The target is a spore protein from Bacillota, or possibly one domain of it. The site is a helical surface rich in charged and polar side chains, with a few hydrophobic ones among them, and the binder is a nanobody of 119 residues.

Target sequence: MPKPDDRSDNVEKLQDMLQDTEQNIRESQDYLRAHGDEISAKEKQDIEEKNQRREESIDGFRAEIQDEASQ

Starting nanobody: EVQLVESGGGLVQPGRSLTLSCAASGFPVGLYAMGWYRQAPGKQRELVAAIEFSNLKYADSVKGRFTISRDNAKNSIYLQMNSLRPEDTALYYCARLESIYYTDYVDYWGQGTQVTVSS

Predicted complex (target, then binder):
């Protein structure tokens, strides 16, 4: 999994990145719910796989936030 | 088939404005992180601006002068470039990318449109 561009700078930036990523998951799910009939099976699968990577990024951001808070 | 087609480049005087357009096909731009990159001669390609849903990112060198936007009905993104400077001279690329936070990971590139800022 690639590292974010600025993930190591401070807790506030990491929290913003986490919140944005959670919002991106919700917005993509809303789009699929509203327009799923207009989206190919391949593209739907690509978006679902991307959301799995977003969840992995969220876990990484949380871990780094905890590490920064304990220093 | 994914395609990204840039347009709107040209030769302009310093201080003037240009708007770049990128028409996408093969995917809905509203579901993906999209961005503009640029490459000046002899330099590495660098991110200029990116948009993912409601989230925006800009390079420090263009903040306040450039604006990225998206029109889902036209399946397009735009880059409004104001107060252009000679150092903005570059080949500008539209891109689909993994995330506005992973800007080195690009899925697809356009062909590029040249912007030249000169007296």
């Amino acid at each position: 999994m690639p590292k974010p561009d600025d993930r190591s700078d401070n807790v506030e930036k990491l929290q913003d990145m986490l919140q944005d990523t959670e919002q991106n998951i919700r917005e993509s799910q809303d789009y699929l719910r509203a327009h799923g009939d207009e989206i190919s099976a391949k593209e739907k699968q690509d978006i679902e796989e991307k959301n799995q990577r977003r969840e992995e990024s969220i876990d990484g951001f949380r871990a780094e936030i905890q590490d920064e808070a304990s220093q | 088939e994914v395609q990204l087609v840039e347009s709107g480049g040209g030769l302009v005087q310093p201080g003037r404005s240009l708007t770049l357009s990128c028409a996408a096909s093969g995917f809905p731009v509203g579901l993906y992180a999209m961005g503009w990159y640029r490459q000046a001669p002899g330099k590495q390609r660098e991110l200029v601006a990116a948009i993912e849903f409601s989230n925006l990112k800009y390079a420090d060198s263009v903040k306040g002068r450039f604006t990225i936007s998206r029109d889902n009905a036209k399946n397009s993104i735009y880059l409004q470039m104001n107060s252009l400077r000679p150092e903005d001279t570059a080949l500008y690329y539209c891109a689909r990318l993994e995330s506005i936070y992973y800007t080195d990971y690009v899925d697809y590139w356009g062909q590029g449109t040249q912007v030249t800022v000169s007296s």

Every structure and outcome here is computed, and none is measured. Residues are numbered sequentially along each chain, not by an antibody scheme. All mutations are in the binder, and each variant is built on and compared with the best design so far.

Does changing phenylalanine 53 to glutamate strengthen binding? No, binding is predicted to weaken. In CDR2, Phe53 rests against the target's Asn24, Glu27 and Ser28, whereas the variant cannot be placed reliably on the target. Losing the ring and bringing a negative charge near Glu27 may both hurt.

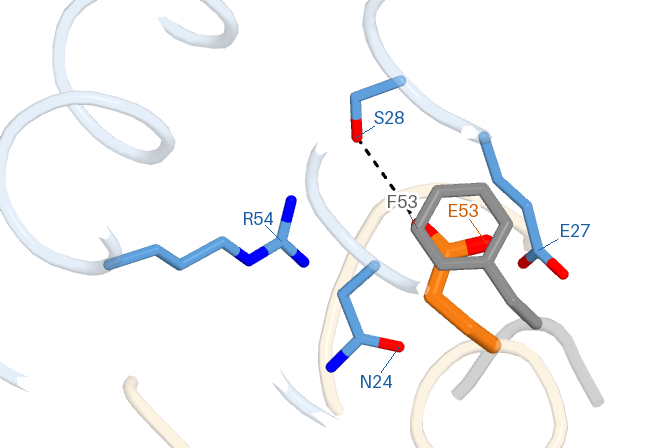
Phenylalanine 53 to glutamate, with the old side chain gray, the new one orange, and the target's Asn24, Glu27, Ser28 and Arg54 blue. Throughout, dashed lines are the polar contacts of just the one model drawn; the description keeps to bonds found in a majority of the models.

What does serine 54 to arginine do to the interaction? It greatly tightens the predicted interaction. This CDR2 serine only grazes the target's Glu27, while arginine forms a salt bridge with it, plausibly thanks to its length and positive charge. The gain comes even though CDR3 gives up contacts with the target's Pro4 and Asp5. The arginine is carried forward.

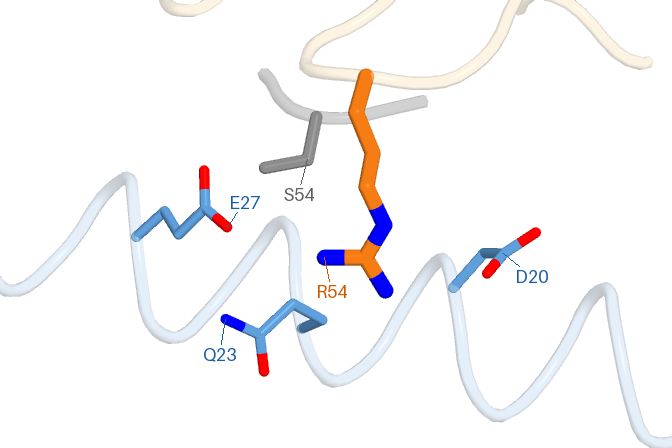
Serine 54 to arginine, beside the target's Asp20, Gln23 and Glu27.

How would you characterise the impact of phenylalanine 27 to tryptophan with serine 99 to aspartate? The modelled bound state is strongly destabilised. Position 27 in CDR1 skims the target's Glu43 either way, and position 99 in CDR3 trades a faint contact with the target's Lys50 for one with its Arg54. The binder's Glu98 loses its salt bridge to Lys50, and its Pro28 leaves the target's Ile47. The harm may be indirect, and neither mutation can be singled out.

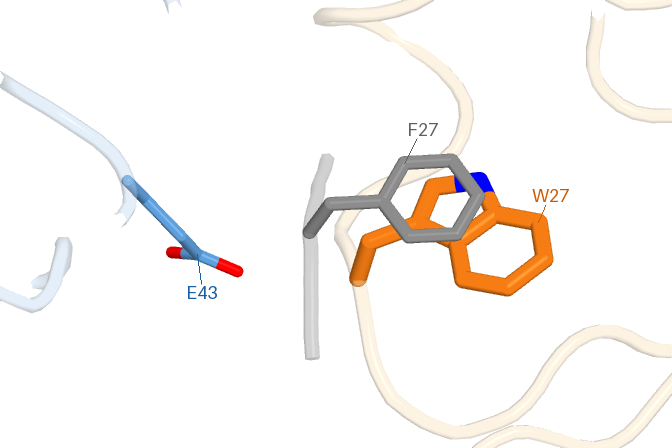
Phenylalanine 27 to tryptophan, near the target's Glu43.

Do proline 28 to threonine and arginine 54 to serine together strengthen binding? No, predicted binding stays about the same. Serine gives up the salt bridge to the target's Glu27. In CDR1, threonine keeps proline's contact with the target's Tyr31, loses Ile47 and hydrogen bonds to Glu43. Gains may offset losses, though the pair cannot establish that, and neither mutation is kept.

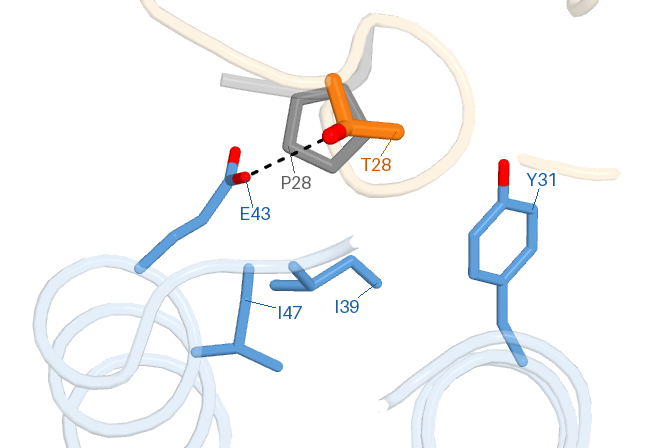
Proline 28 to threonine, among the target's Tyr31, Ile39, Glu43 and Ile47.

Can you say what arginine 54 to tyrosine does to the interaction? It loosens it considerably in the prediction. Tyrosine lies against the target's Glu27, but a neutral ring cannot form a salt bridge. Bulk alone seems a poor substitute for arginine, which stays.

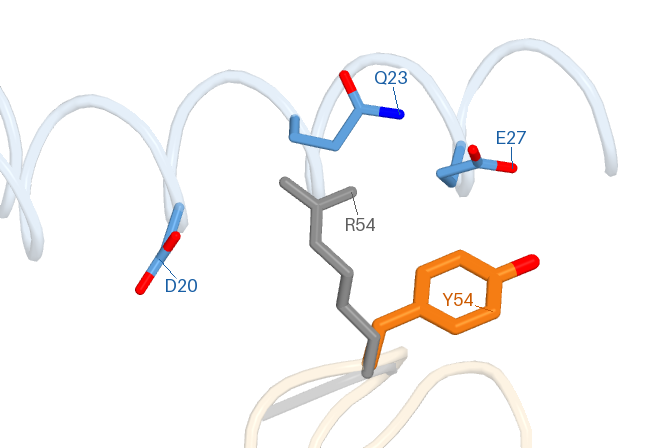
Arginine 54 to tyrosine, with the target's Asp20, Gln23 and Glu27.

How does glutamate 52 to arginine affect the bound state? It is predicted to be much less stable. Glu52 in CDR2 forms a salt bridge with the target's Arg54, and with the charge reversed no dependable binding arrangement emerges. Repulsion between the arginines is a likely cause.

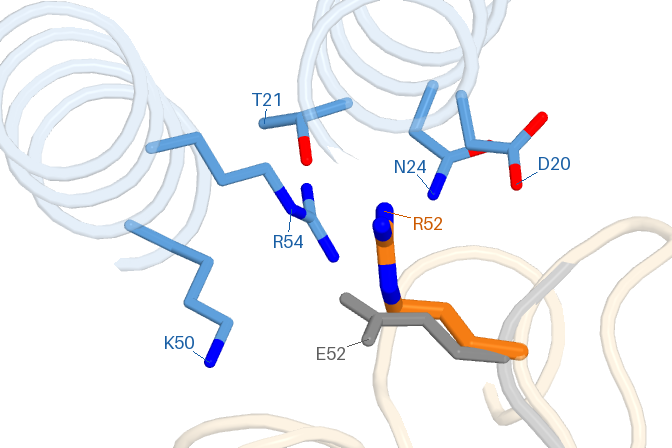
Glutamate 52 to arginine, overlaid on the earlier design's pose, with the target's Asn24, Lys50 and Arg54.

Does asparagine 55 to lysine, together with tyrosine 105 to aspartate, strengthen binding? Yes, predicted binding is stronger. In CDR2, lysine gives up asparagine's hydrogen bonds to the target's Asp20 and Asn24 but still lies against Asp20, while the binder's Arg54 gains contacts with the target's Gln23 and Asn24. Position 105 in CDR3 has no lasting target contact in either form. Extra positive charge may suit this acidic patch, but the credit belongs to the pair, and both are kept.

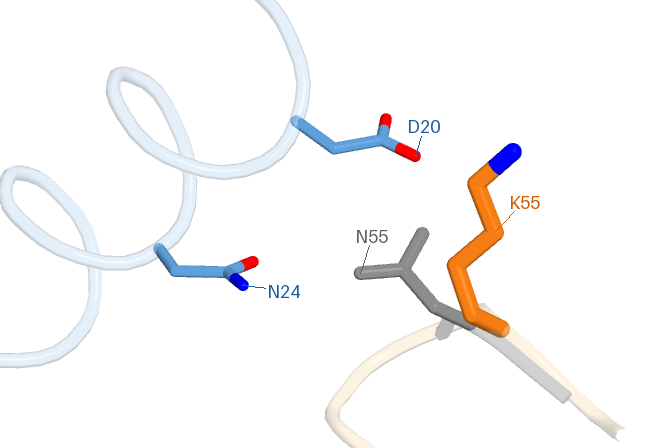
Asparagine 55 to lysine, beside the target's Asp20 and Asn24.

What happens to the interaction when we change proline 28 to methionine? The modelled interaction loosens sharply. Methionine still touches the target's Tyr31 and gains a backbone hydrogen bond to Glu43, but loses Ile47. Further off, the binder's Arg54 loses its hold on the target's Asp20, Gln23 and Asn24. Proline's rigid ring may help seat the whole nanobody.

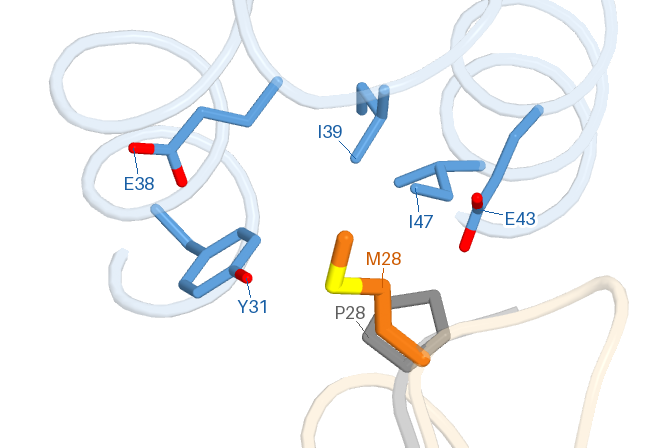
Proline 28 to methionine, with the target's Tyr31, Glu38, Ile39, Glu43 and Ile47.

How would you describe the effect of proline 28 to threonine on its own? The computed bound state is destabilised. Threonine again exchanges the target's Ile47 for hydrogen bonds to Glu43, and the binder's Arg54 loses the target's Asp20 and Gln23. In this design, the new polar contacts apparently fail to repay the losses.

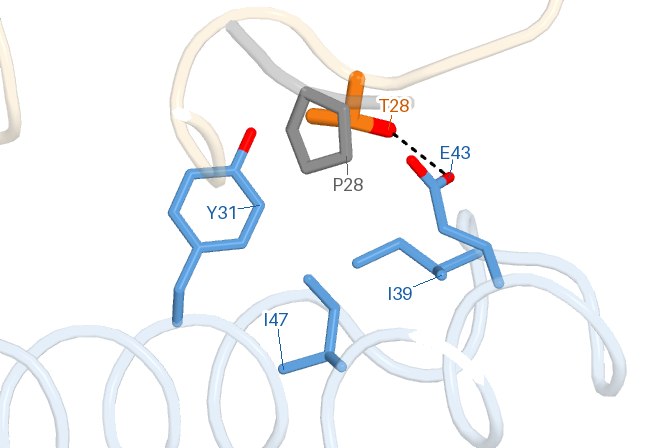
Proline 28 to threonine, near the target's Tyr31, Ile39, Glu43 and Ile47.

Is binding strengthened by glycine 26 to asparagine combined with proline 28 to methionine? No, it is predicted to be far weaker. In CDR1, glycine's glancing contact with the target's Glu43 disappears, and methionine again holds the target's Tyr31 without Ile47. This resembles methionine alone, which may be enough to explain it.

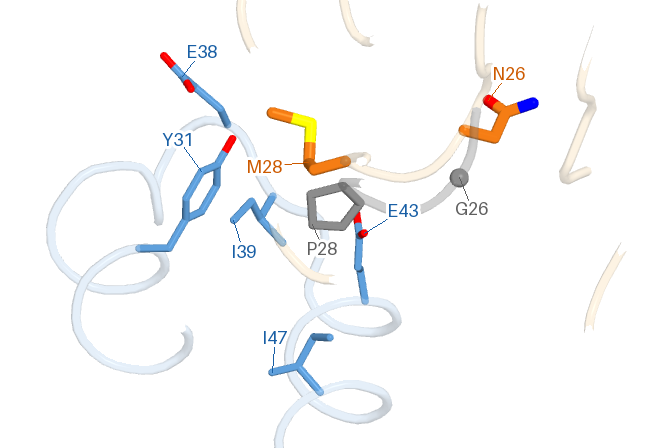
Proline 28 to methionine and glycine 26 to asparagine, with the target's Tyr31, Glu43 and Ile47.

What does glycine 26 to asparagine do by itself? Nothing notable; the predicted interaction holds. Both residues merely brush the target's Glu43, which suggests that this position at the rim can accommodate asparagine. With no clear gain, glycine stays.

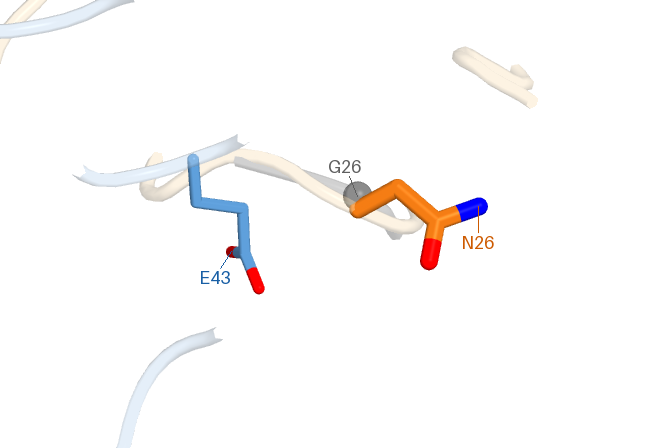
Glycine 26 to asparagine, beside the target's Glu43.

What is the impact of phenylalanine 27 to arginine on the bound state? It is severely destabilised in the prediction. Phe27 hardly meets the target's Glu43, yet the variant has no trustworthy placement on the target. Direct contacts do not explain this; perhaps the ring supports the shape of CDR1 from within.

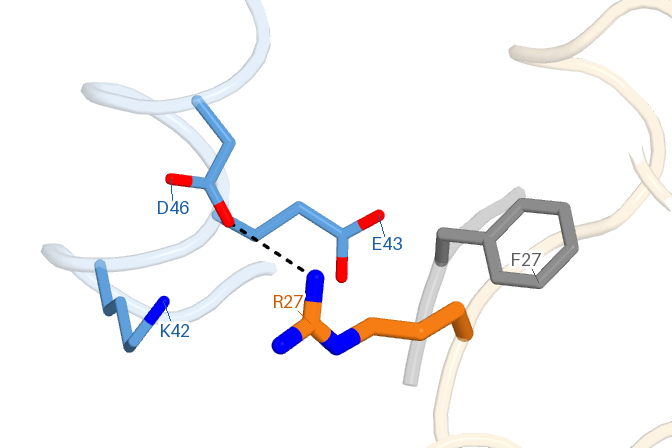
Phenylalanine 27 to arginine, with the target's Lys42, Glu43 and Asp46.

Does phenylalanine 53 to histidine strengthen binding? No, binding is expected to get weaker. Histidine preserves the packing against the target's Asn24 and Glu27 and even adds a hydrogen bond to Glu27, so the contacts alone do not account for the drop. A smaller, more polar ring may cost more to take out of water than the bond returns.

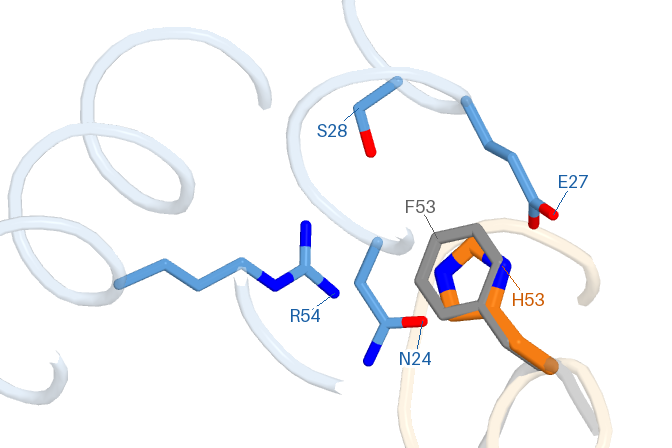
Phenylalanine 53 to histidine, among the target's Asn24, Glu27, Ser28 and Arg54.

What do proline 28 to leucine and tyrosine 101 to alanine do to the interaction? They loosen the predicted interaction a great deal. Leucine sits against the target's Glu43 instead of Tyr31 and Ile47. In CDR3, alanine loses both tyrosine's packing against the target's Met17 and its hydrogen bond to Asp20. Either mutation, or both, could be responsible.

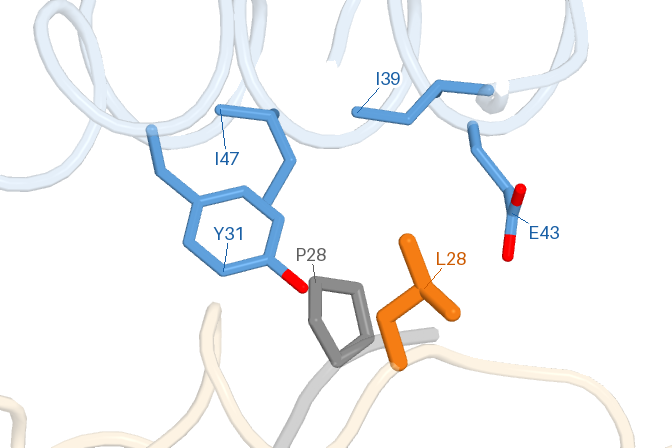
Proline 28 to leucine, with the target's Tyr31, Ile39, Glu43 and Ile47.

How does the bound state respond to arginine 54 to lysine with lysine 55 to asparagine? It is predicted to be destabilised. The binder's Arg54 bridges the target's Asp20 and Glu27 and also contacts Gln23 and Asn24, while lysine in its place makes no persistent contact. Asparagine regains its hydrogen bonds to Asp20 and Asn24. Arginine's broad guanidinium group may offer more than charge, although the two mutations are not separated here.

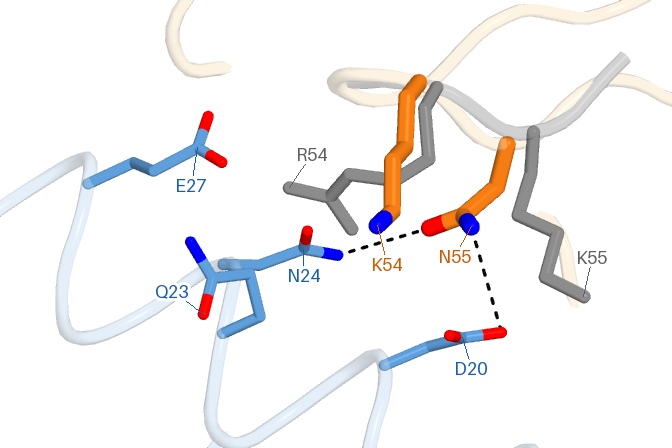
Arginine 54 to lysine and lysine 55 to asparagine, beside the target's Asp20, Gln23, Asn24 and Glu27.

Does tyrosine 32 to phenylalanine strengthen binding? Yes, it strengthens predicted binding. This CDR1 ring keeps its contacts with the target's Ile47 and Lys50 and now also meets Asp46, which gains a salt bridge from the binder's Arg96. Removing the hydroxyl may let the ring settle more snugly against the helix. The mutation is kept.

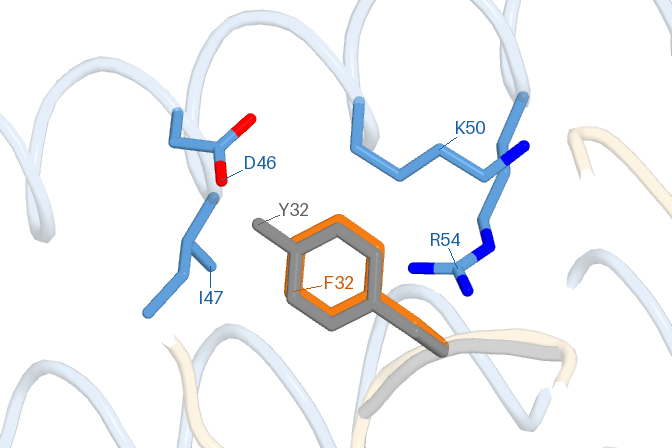
Tyrosine 32 to phenylalanine, with the target's Asp46, Ile47, Lys50 and Arg54.

The best design overall thus carries tyrosine 32 to phenylalanine, serine 54 to arginine, asparagine 55 to lysine and tyrosine 105 to aspartate. It is predicted to bind far better than the start, and its interface is modelled with confidence.

Final sequence: EVQLVESGGGLVQPGRSLTLSCAASGFPVGLFAMGWYRQAPGKQRELVAAIEFRKLKYADSVKGRFTISRDNAKNSIYLQMNSLRPEDTALYYCARLESIYYTDDVDYWGQGTQVTVSS

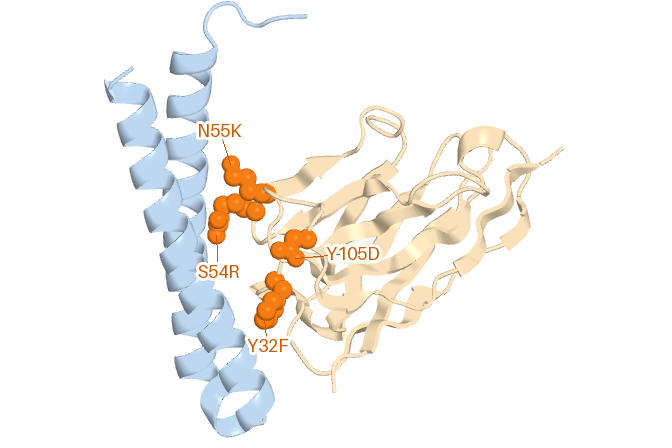
The final complex, with the target pale blue, the binder pale orange and the side chains that differ from the start as orange spheres.

So what does this target want from a binder? In CDR2, the predictions favor complementary charges: arginine at 54 for the target's Asp20 and Glu27, and glutamate at 52 for the target's Arg54, with phenylalanine between them at 53. The binder's Lys55 pairs with the target's Asp16 in the final model, though its gain appears together with Asp105. In CDR1, they favor proline at 28 and phenylalanine at 32, which join the binder's Leu31 around the target's Ile47, along with phenylalanine at 27. In CDR3, the favored design retains Glu98 against the target's Lys50 and Arg53, Arg96 against its Asp46, and Tyr101 against its Met17 and Asp20.

The predictions discourage reversing the charge at 52, glutamate or histidine at 53, tyrosine and probably lysine at 54, arginine at 27, and trading away Pro28. At both 28 and 53, an added hydrogen bond is no guarantee of a better predicted fit.